Q: The target is the flagellar basal-body rod protein FlgC from Gammaproteobacteria.

Target sequence: MSLFDAIGVAATSLDAQSQRLNTISSNLANANAVSSSAEETYRAQYPVFETMLNDLTTGNGADGVAGVRVTGIAQSELPAVREYVPTHPLADDEGFIYRPAINSVEEMANMMEASRSYQDSIEAMNTAKQLILRTLTLGR

Starting binder: LDELLRKLSGYSKELMRLSGKYLKIAASGDDSGDARRKMRMYAKEIREVVAELVKTLAELQREFRRRNS

Predicted structure:
């Protein structure tokens, strides 16, 4: 595998990570959206990942695969959280409000984790770029 | 290529900073209207940074495709 191919793989990984960041961002923006019914309540979104084994060299197919792609966006199957707050302006006839099944603290922690993974991929790209430059210099 | 990578690194660091500020308020237990407003502001800023990150990555991907053709 050439160093140029390594940069290409890292770019594919960054694309998958950016989709992860995008879905977390959407979930955070909607985490506090109270609704009067379960049907109208926002449901968390997350990417569905698939490994890219045919296009990449893999050392172990069980884990450590660097090549992934987003195949779609799934909605959470967790039901809306029902809360009895009869004084709330959006409470239904029975006094219940409905919240997304999203823990904003957990989502923000996931954002930090995803951002760290993204930074690692950027650093890998920078390292590969530096090695290419050194190889061109040393090739003399 | 260096400029695109620098922008992406900057956006990634900004996301970590904004997320940290959001989590600091959440950990404090402050449920005031002011605290909620700040948390919404950080979430909005995070969304904007993610949008710029995605746009910049698309530019990077176009560079790789051009060089591979």

A: All structures here, and all judgments of whether binding rises, falls or holds, are computed rather than measured.

Q: Imagine a binder that differs from the starting one only by p.Val50Ala, in helix 2. How does its affinity compare?

A: Lower affinity is predicted. Val50 rests against the target's Leu21 and Asn22. The variant cannot be placed reliably on the target, so its contacts are unknown, but alanine may be too short to fill that space. The starting design remains the baseline.

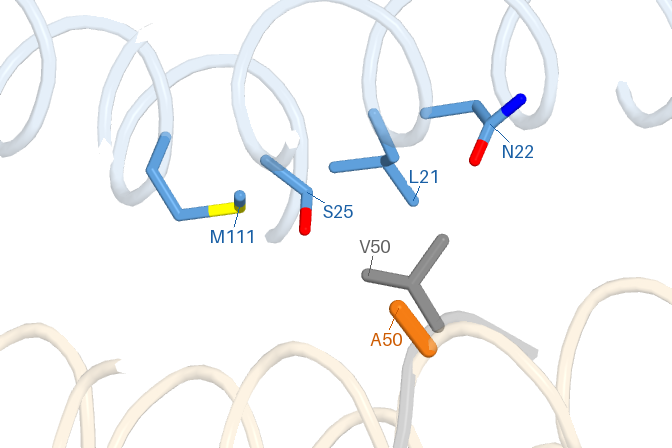
The p.Val50Ala variant is laid onto the baseline's pose, with the old side chain gray, the new one orange and target residues Leu21, Asn22, Ser25 and Met111 blue. In every panel, a dashed line is a polar contact in that particular model; the description keeps to bonds found in a majority of the models.

Q: Does p.Tyr22Arg, in helix 1, improve binding?

A: No, it is a predicted regression. Tyr22 hydrogen-bonds to the target's Ser104 and lies against both that residue and Met108. No dependable pose emerges with arginine, though a flexible, charged chain is plausibly a poor substitute for a ring beside methionine. Tyr22 stays.

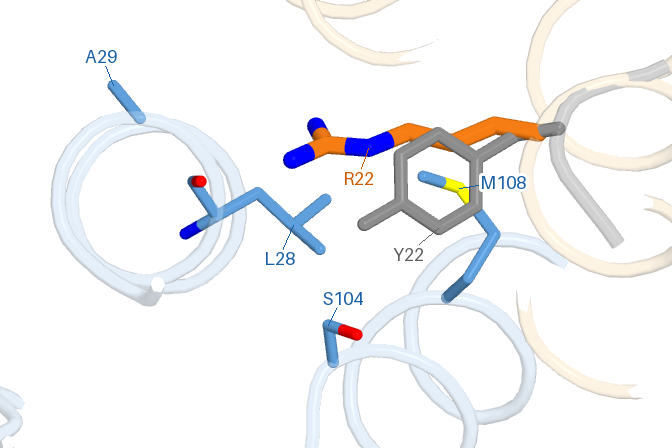
The p.Tyr22Arg variant is laid onto the baseline's pose beside target residues Leu28, Ala29, Ser104 and Met108.

Q: Might p.Leu57Asp, in helix 2, bind more poorly?

A: No, it is predicted to bind far better. Leu57 sits against the target's Leu14 and Asp15, whereas aspartate meets Ser18 and hydrogen-bonds to the target's Ser18 and Tyr118. Pairing with those hydroxyls appears to outweigh having a like charge near Asp15.

Helix 1 adjusts too. Its Met16 gains contact with the target's Arg116 and Gln119, and its Ser12 trades a hydrogen bond to the Ser115 backbone for contact with Tyr118. Binder residues Asp2 and Leu8 lose their packing against Lys129 and Ile122, respectively. This variant becomes the baseline.

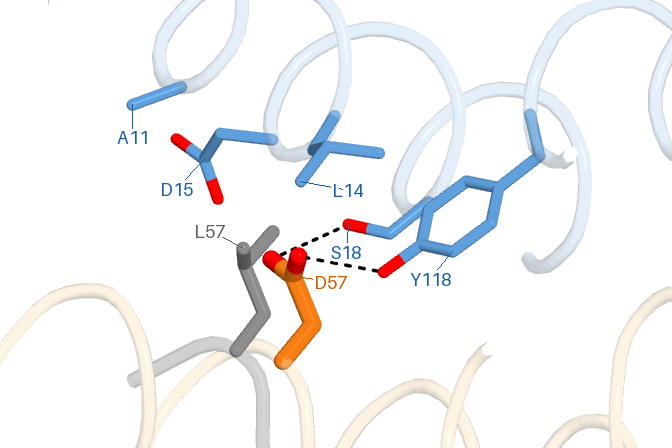
The p.Leu57Asp mutation is shown with target residues Ala11, Leu14, Asp15, Ser18 and Tyr118.

Q: Suppose the new baseline takes p.Val50Met. How does affinity compare?

A: It is predicted to fall. In this baseline, Val50 touches the target's Leu21, Ser25 and Met111; methionine exchanges Met111 for Asn22. Among other shifts, the binder's Leu53 loses Leu21, and its Ser12 gives up Tyr118 and Gln119 for the target's Ser115 backbone. The longer chain may disturb how the helices seat, and valine is kept.

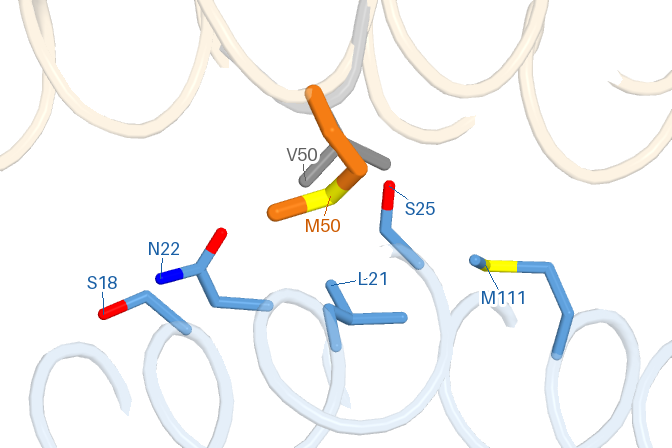
The p.Val50Met mutation is shown with target residues Ser18, Leu21, Asn22, Ser25 and Met111.

Q: Is p.Ile46Ala, in helix 2, an improvement?

A: Yes, better binding is predicted. Ile46 contacts the target's Met108 and Met111, while alanine keeps only Met111. The binder's Ser19 also loses Met108, but its Tyr22 and Ala26 now reach the target's Val105, and its Arg47 hydrogen-bonds to the Ser25 backbone. Less bulk may let the neighboring residues settle closer. Ala46 joins Asp57 in the baseline.

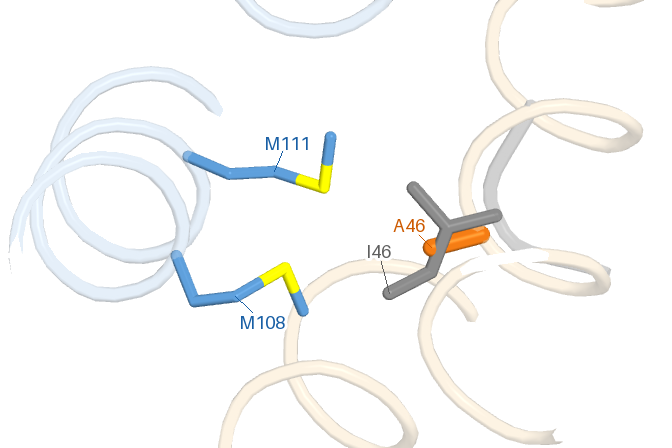
The p.Ile46Ala mutation appears beside target residues Met108 and Met111.

Q: Should p.Arg47Leu, the next position along, be expected to weaken binding?

A: No, similar binding is expected. Both side chains lie across the target's Ser25, Leu28 and Ala29. Leucine cannot make arginine's hydrogen bond to the Ser25 backbone, which suggests that bond adds little overall. The baseline keeps Arg47.

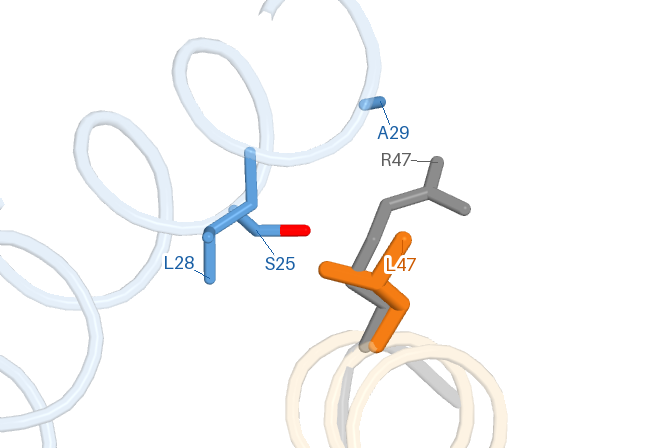
The p.Arg47Leu mutation appears beside target residues Ser25, Leu28 and Ala29.

Q: What happens to affinity with p.Arg67Glu, near the end of helix 2?

A: Predicted affinity is roughly unchanged. Neither residue makes lasting contact with the target, which probably explains why reversing the charge matters so little. The mutation is not carried forward.

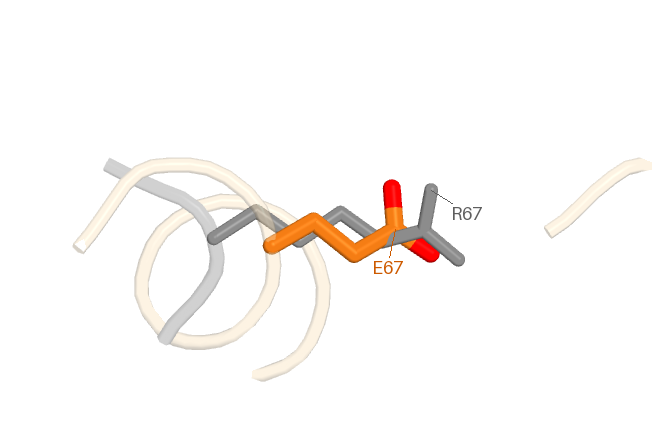
The p.Arg67Glu mutation is shown with no target residue close enough to draw.

Q: Does p.Arg47Ala improve binding?

A: No, it is computed to be neither better nor worse. Alanine only grazes the target's Ser25, giving up the hydrogen bond and the contacts with Leu28 and Ala29. Even arginine's packing therefore seems dispensable. The baseline stands.

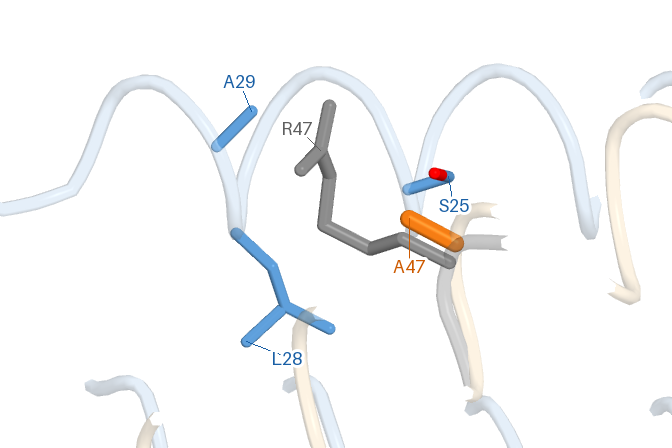
The p.Arg47Ala mutation is drawn with target residues Ser25, Leu28 and Ala29.

Q: Might p.Leu60Phe, in helix 2, bind more poorly?

A: No, stronger binding is expected. In the baseline, Leu60 scarcely reaches the target's Leu14, while phenylalanine presses against both Leu14 and Met125. The larger ring seems to fill a hydrophobic gap that leucine leaves open. Phe60 is carried forward with Ala46 and Asp57.

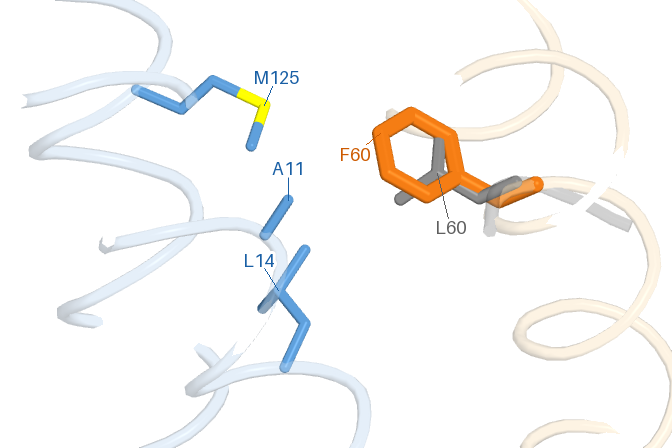
The p.Leu60Phe mutation is drawn with target residues Ala11, Leu14 and Met125.

Q: Imagine the same substitution in helix 1, p.Leu18Phe. How does affinity compare?

A: Comparable affinity is predicted. The binder's Leu18 just brushes the target's Met108, and phenylalanine finds no consistent partner. Extra hydrophobic bulk presumably helps only where there is target surface to meet it. Leu18 stays.

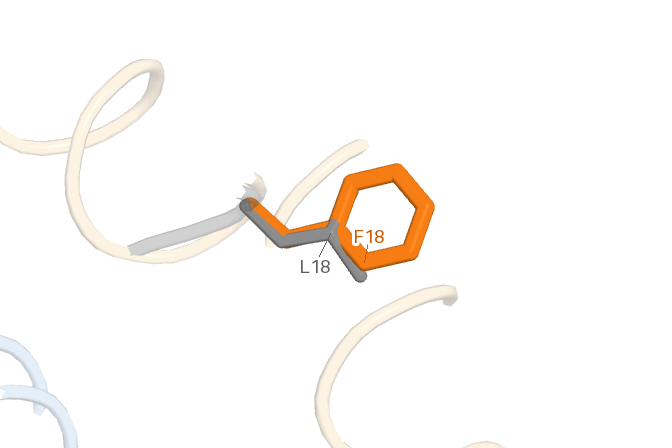
The p.Leu18Phe mutation is shown with no target residue near enough to include.

Q: Is p.Arg47Met an improvement?

A: No, modelled binding holds level. Methionine preserves the packing against the target's Ser25, Leu28 and Ala29 but drops arginine's hydrogen bonding to Ser25. Together with leucine and alanine, it points to a tolerant position. Arg47 is retained.

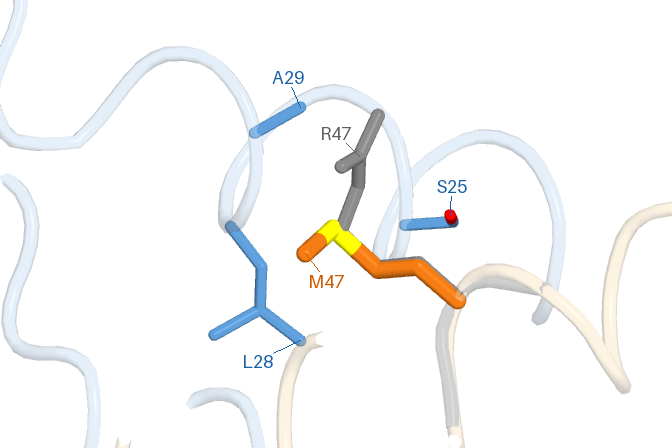
The p.Arg47Met mutation is shown with target residues Ser25, Leu28 and Ala29.

Q: Could p.Val50Leu weaken binding?

A: Yes, poorer binding is expected. Leucine keeps valine's contacts with the target's Leu21 and Ser25 but, like methionine, loses Met111. Since the smaller alanine also fares worse, the site seems to suit valine's particular size and branched shape. Val50 remains.

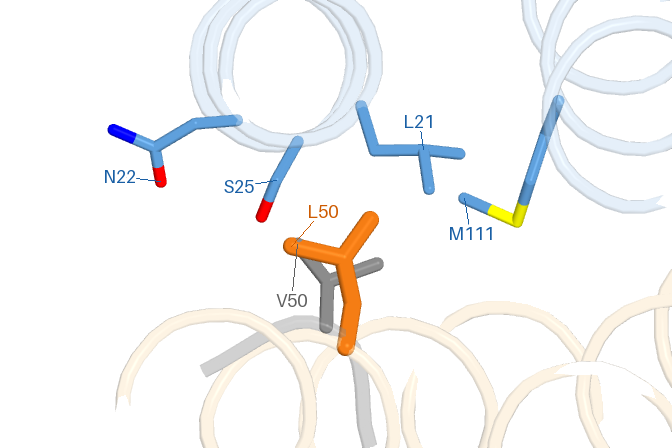
The p.Val50Leu mutation is shown with target residues Leu21, Asn22, Ser25 and Met111.

Q: How does a variant differing only by p.Ala26Leu, in helix 1, compare?

A: Its predicted affinity is about the same. Either residue touches the target's Val105, so the larger one adds no new partner. The binder's Arg47 loses its hydrogen bond to the Ser25 backbone, again at little apparent cost. The baseline keeps Ala26.

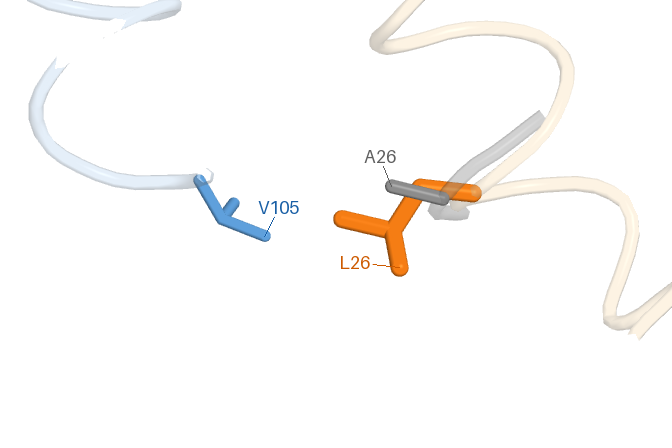
The p.Ala26Leu mutation appears beside target residue Val105.

Q: Does p.Leu5Met, early in helix 1, improve binding?

A: No, the prediction shows neither gain nor loss. Methionine rests on the target's Met125 just as leucine does, so these similarly sized hydrophobic residues appear to do the same job. Leu5 is kept.

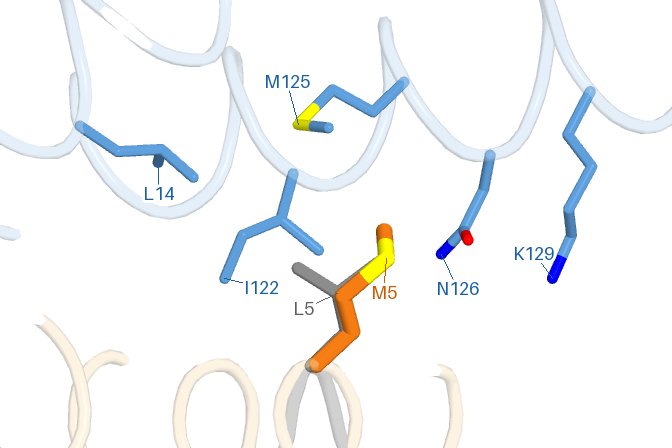
The p.Leu5Met mutation is drawn with target residues Leu14, Ile122, Met125, Asn126 and Lys129.

Q: Might p.Leu5Phe bind more poorly?

A: No, binding is predicted to be similar. The ring keeps the target's Met125 and also reaches Ile122 and Asn126. The contacts do not explain why this wider reach brings no gain. The baseline is unchanged.

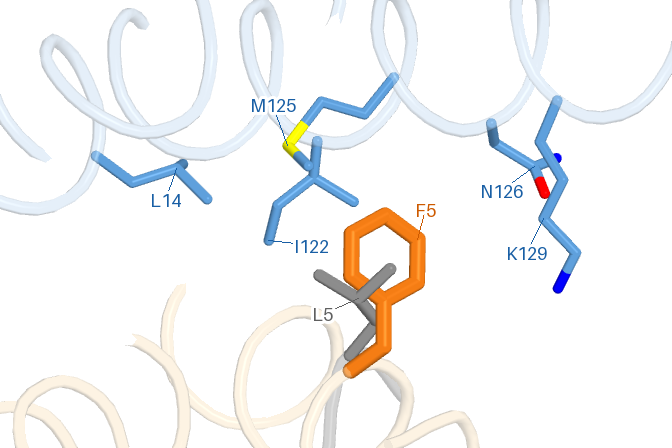
The p.Leu5Phe mutation is drawn with target residues Leu14, Ile122, Met125, Asn126 and Lys129.

Q: Picture p.Leu8Met, a turn further along helix 1. How does affinity compare?

A: Computed affinity is comparable. Both residues lean on the target's Tyr118. The binder's Asp57 gains packing against that tyrosine while its Phe60 loses the target's Leu14, changes that may offset each other. Leu8 stays.

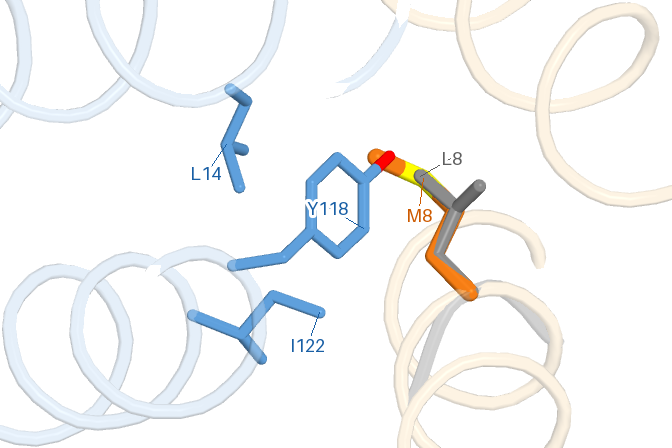
The p.Leu8Met mutation appears beside target residues Leu14, Tyr118 and Ile122.

Q: Which design ranks highest overall?

A: The variant p.Ile46Ala + p.Leu57Asp + p.Leu60Phe, which has a confidently modelled interface and is predicted to bind far better than the starting design.

Its sequence is: LDELLRKLSGYSKELMRLSGKYLKIAASGDDSGDARRKMRMYAKEAREVVAELVKTDAEFQREFRRRNS

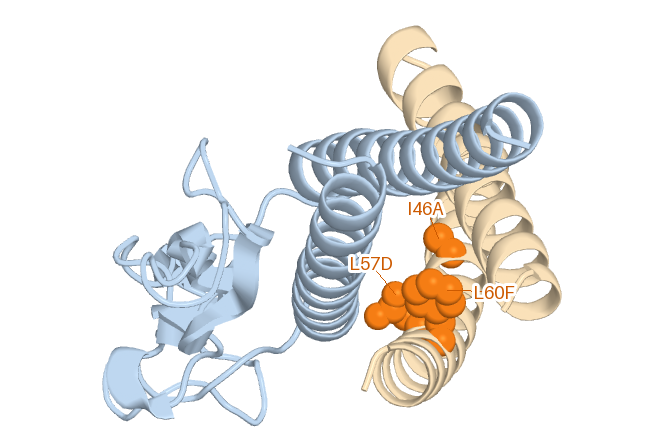
The whole complex shows the target in pale blue and the binder in pale orange, with Ala46, Asp57 and Phe60 as orange spheres.

Q: What does this target want from a binder?

A: The predictions favor a largely hydrophobic two-helix face with a well-placed polar residue. On the binder's helix 2, that means aspartate at 57 to pair with the target's Ser18 and Tyr118, and phenylalanine at 60 to reach Leu14 and Met125. Near the target's Met111, they favor compact side chains: alanine at binder position 46 and valine at 50. On helix 1, they prefer tyrosine to arginine at 22, against the target's Ser104, Val105 and Met108.

Binder positions 5, 8, 26 and 47 touch the target but accept the substitutions tried with little predicted effect, as do the more peripheral 18 and 67. The predictions argue against leucine at 57 or 60, the bulk of isoleucine at 46, and either shortening or lengthening Val50.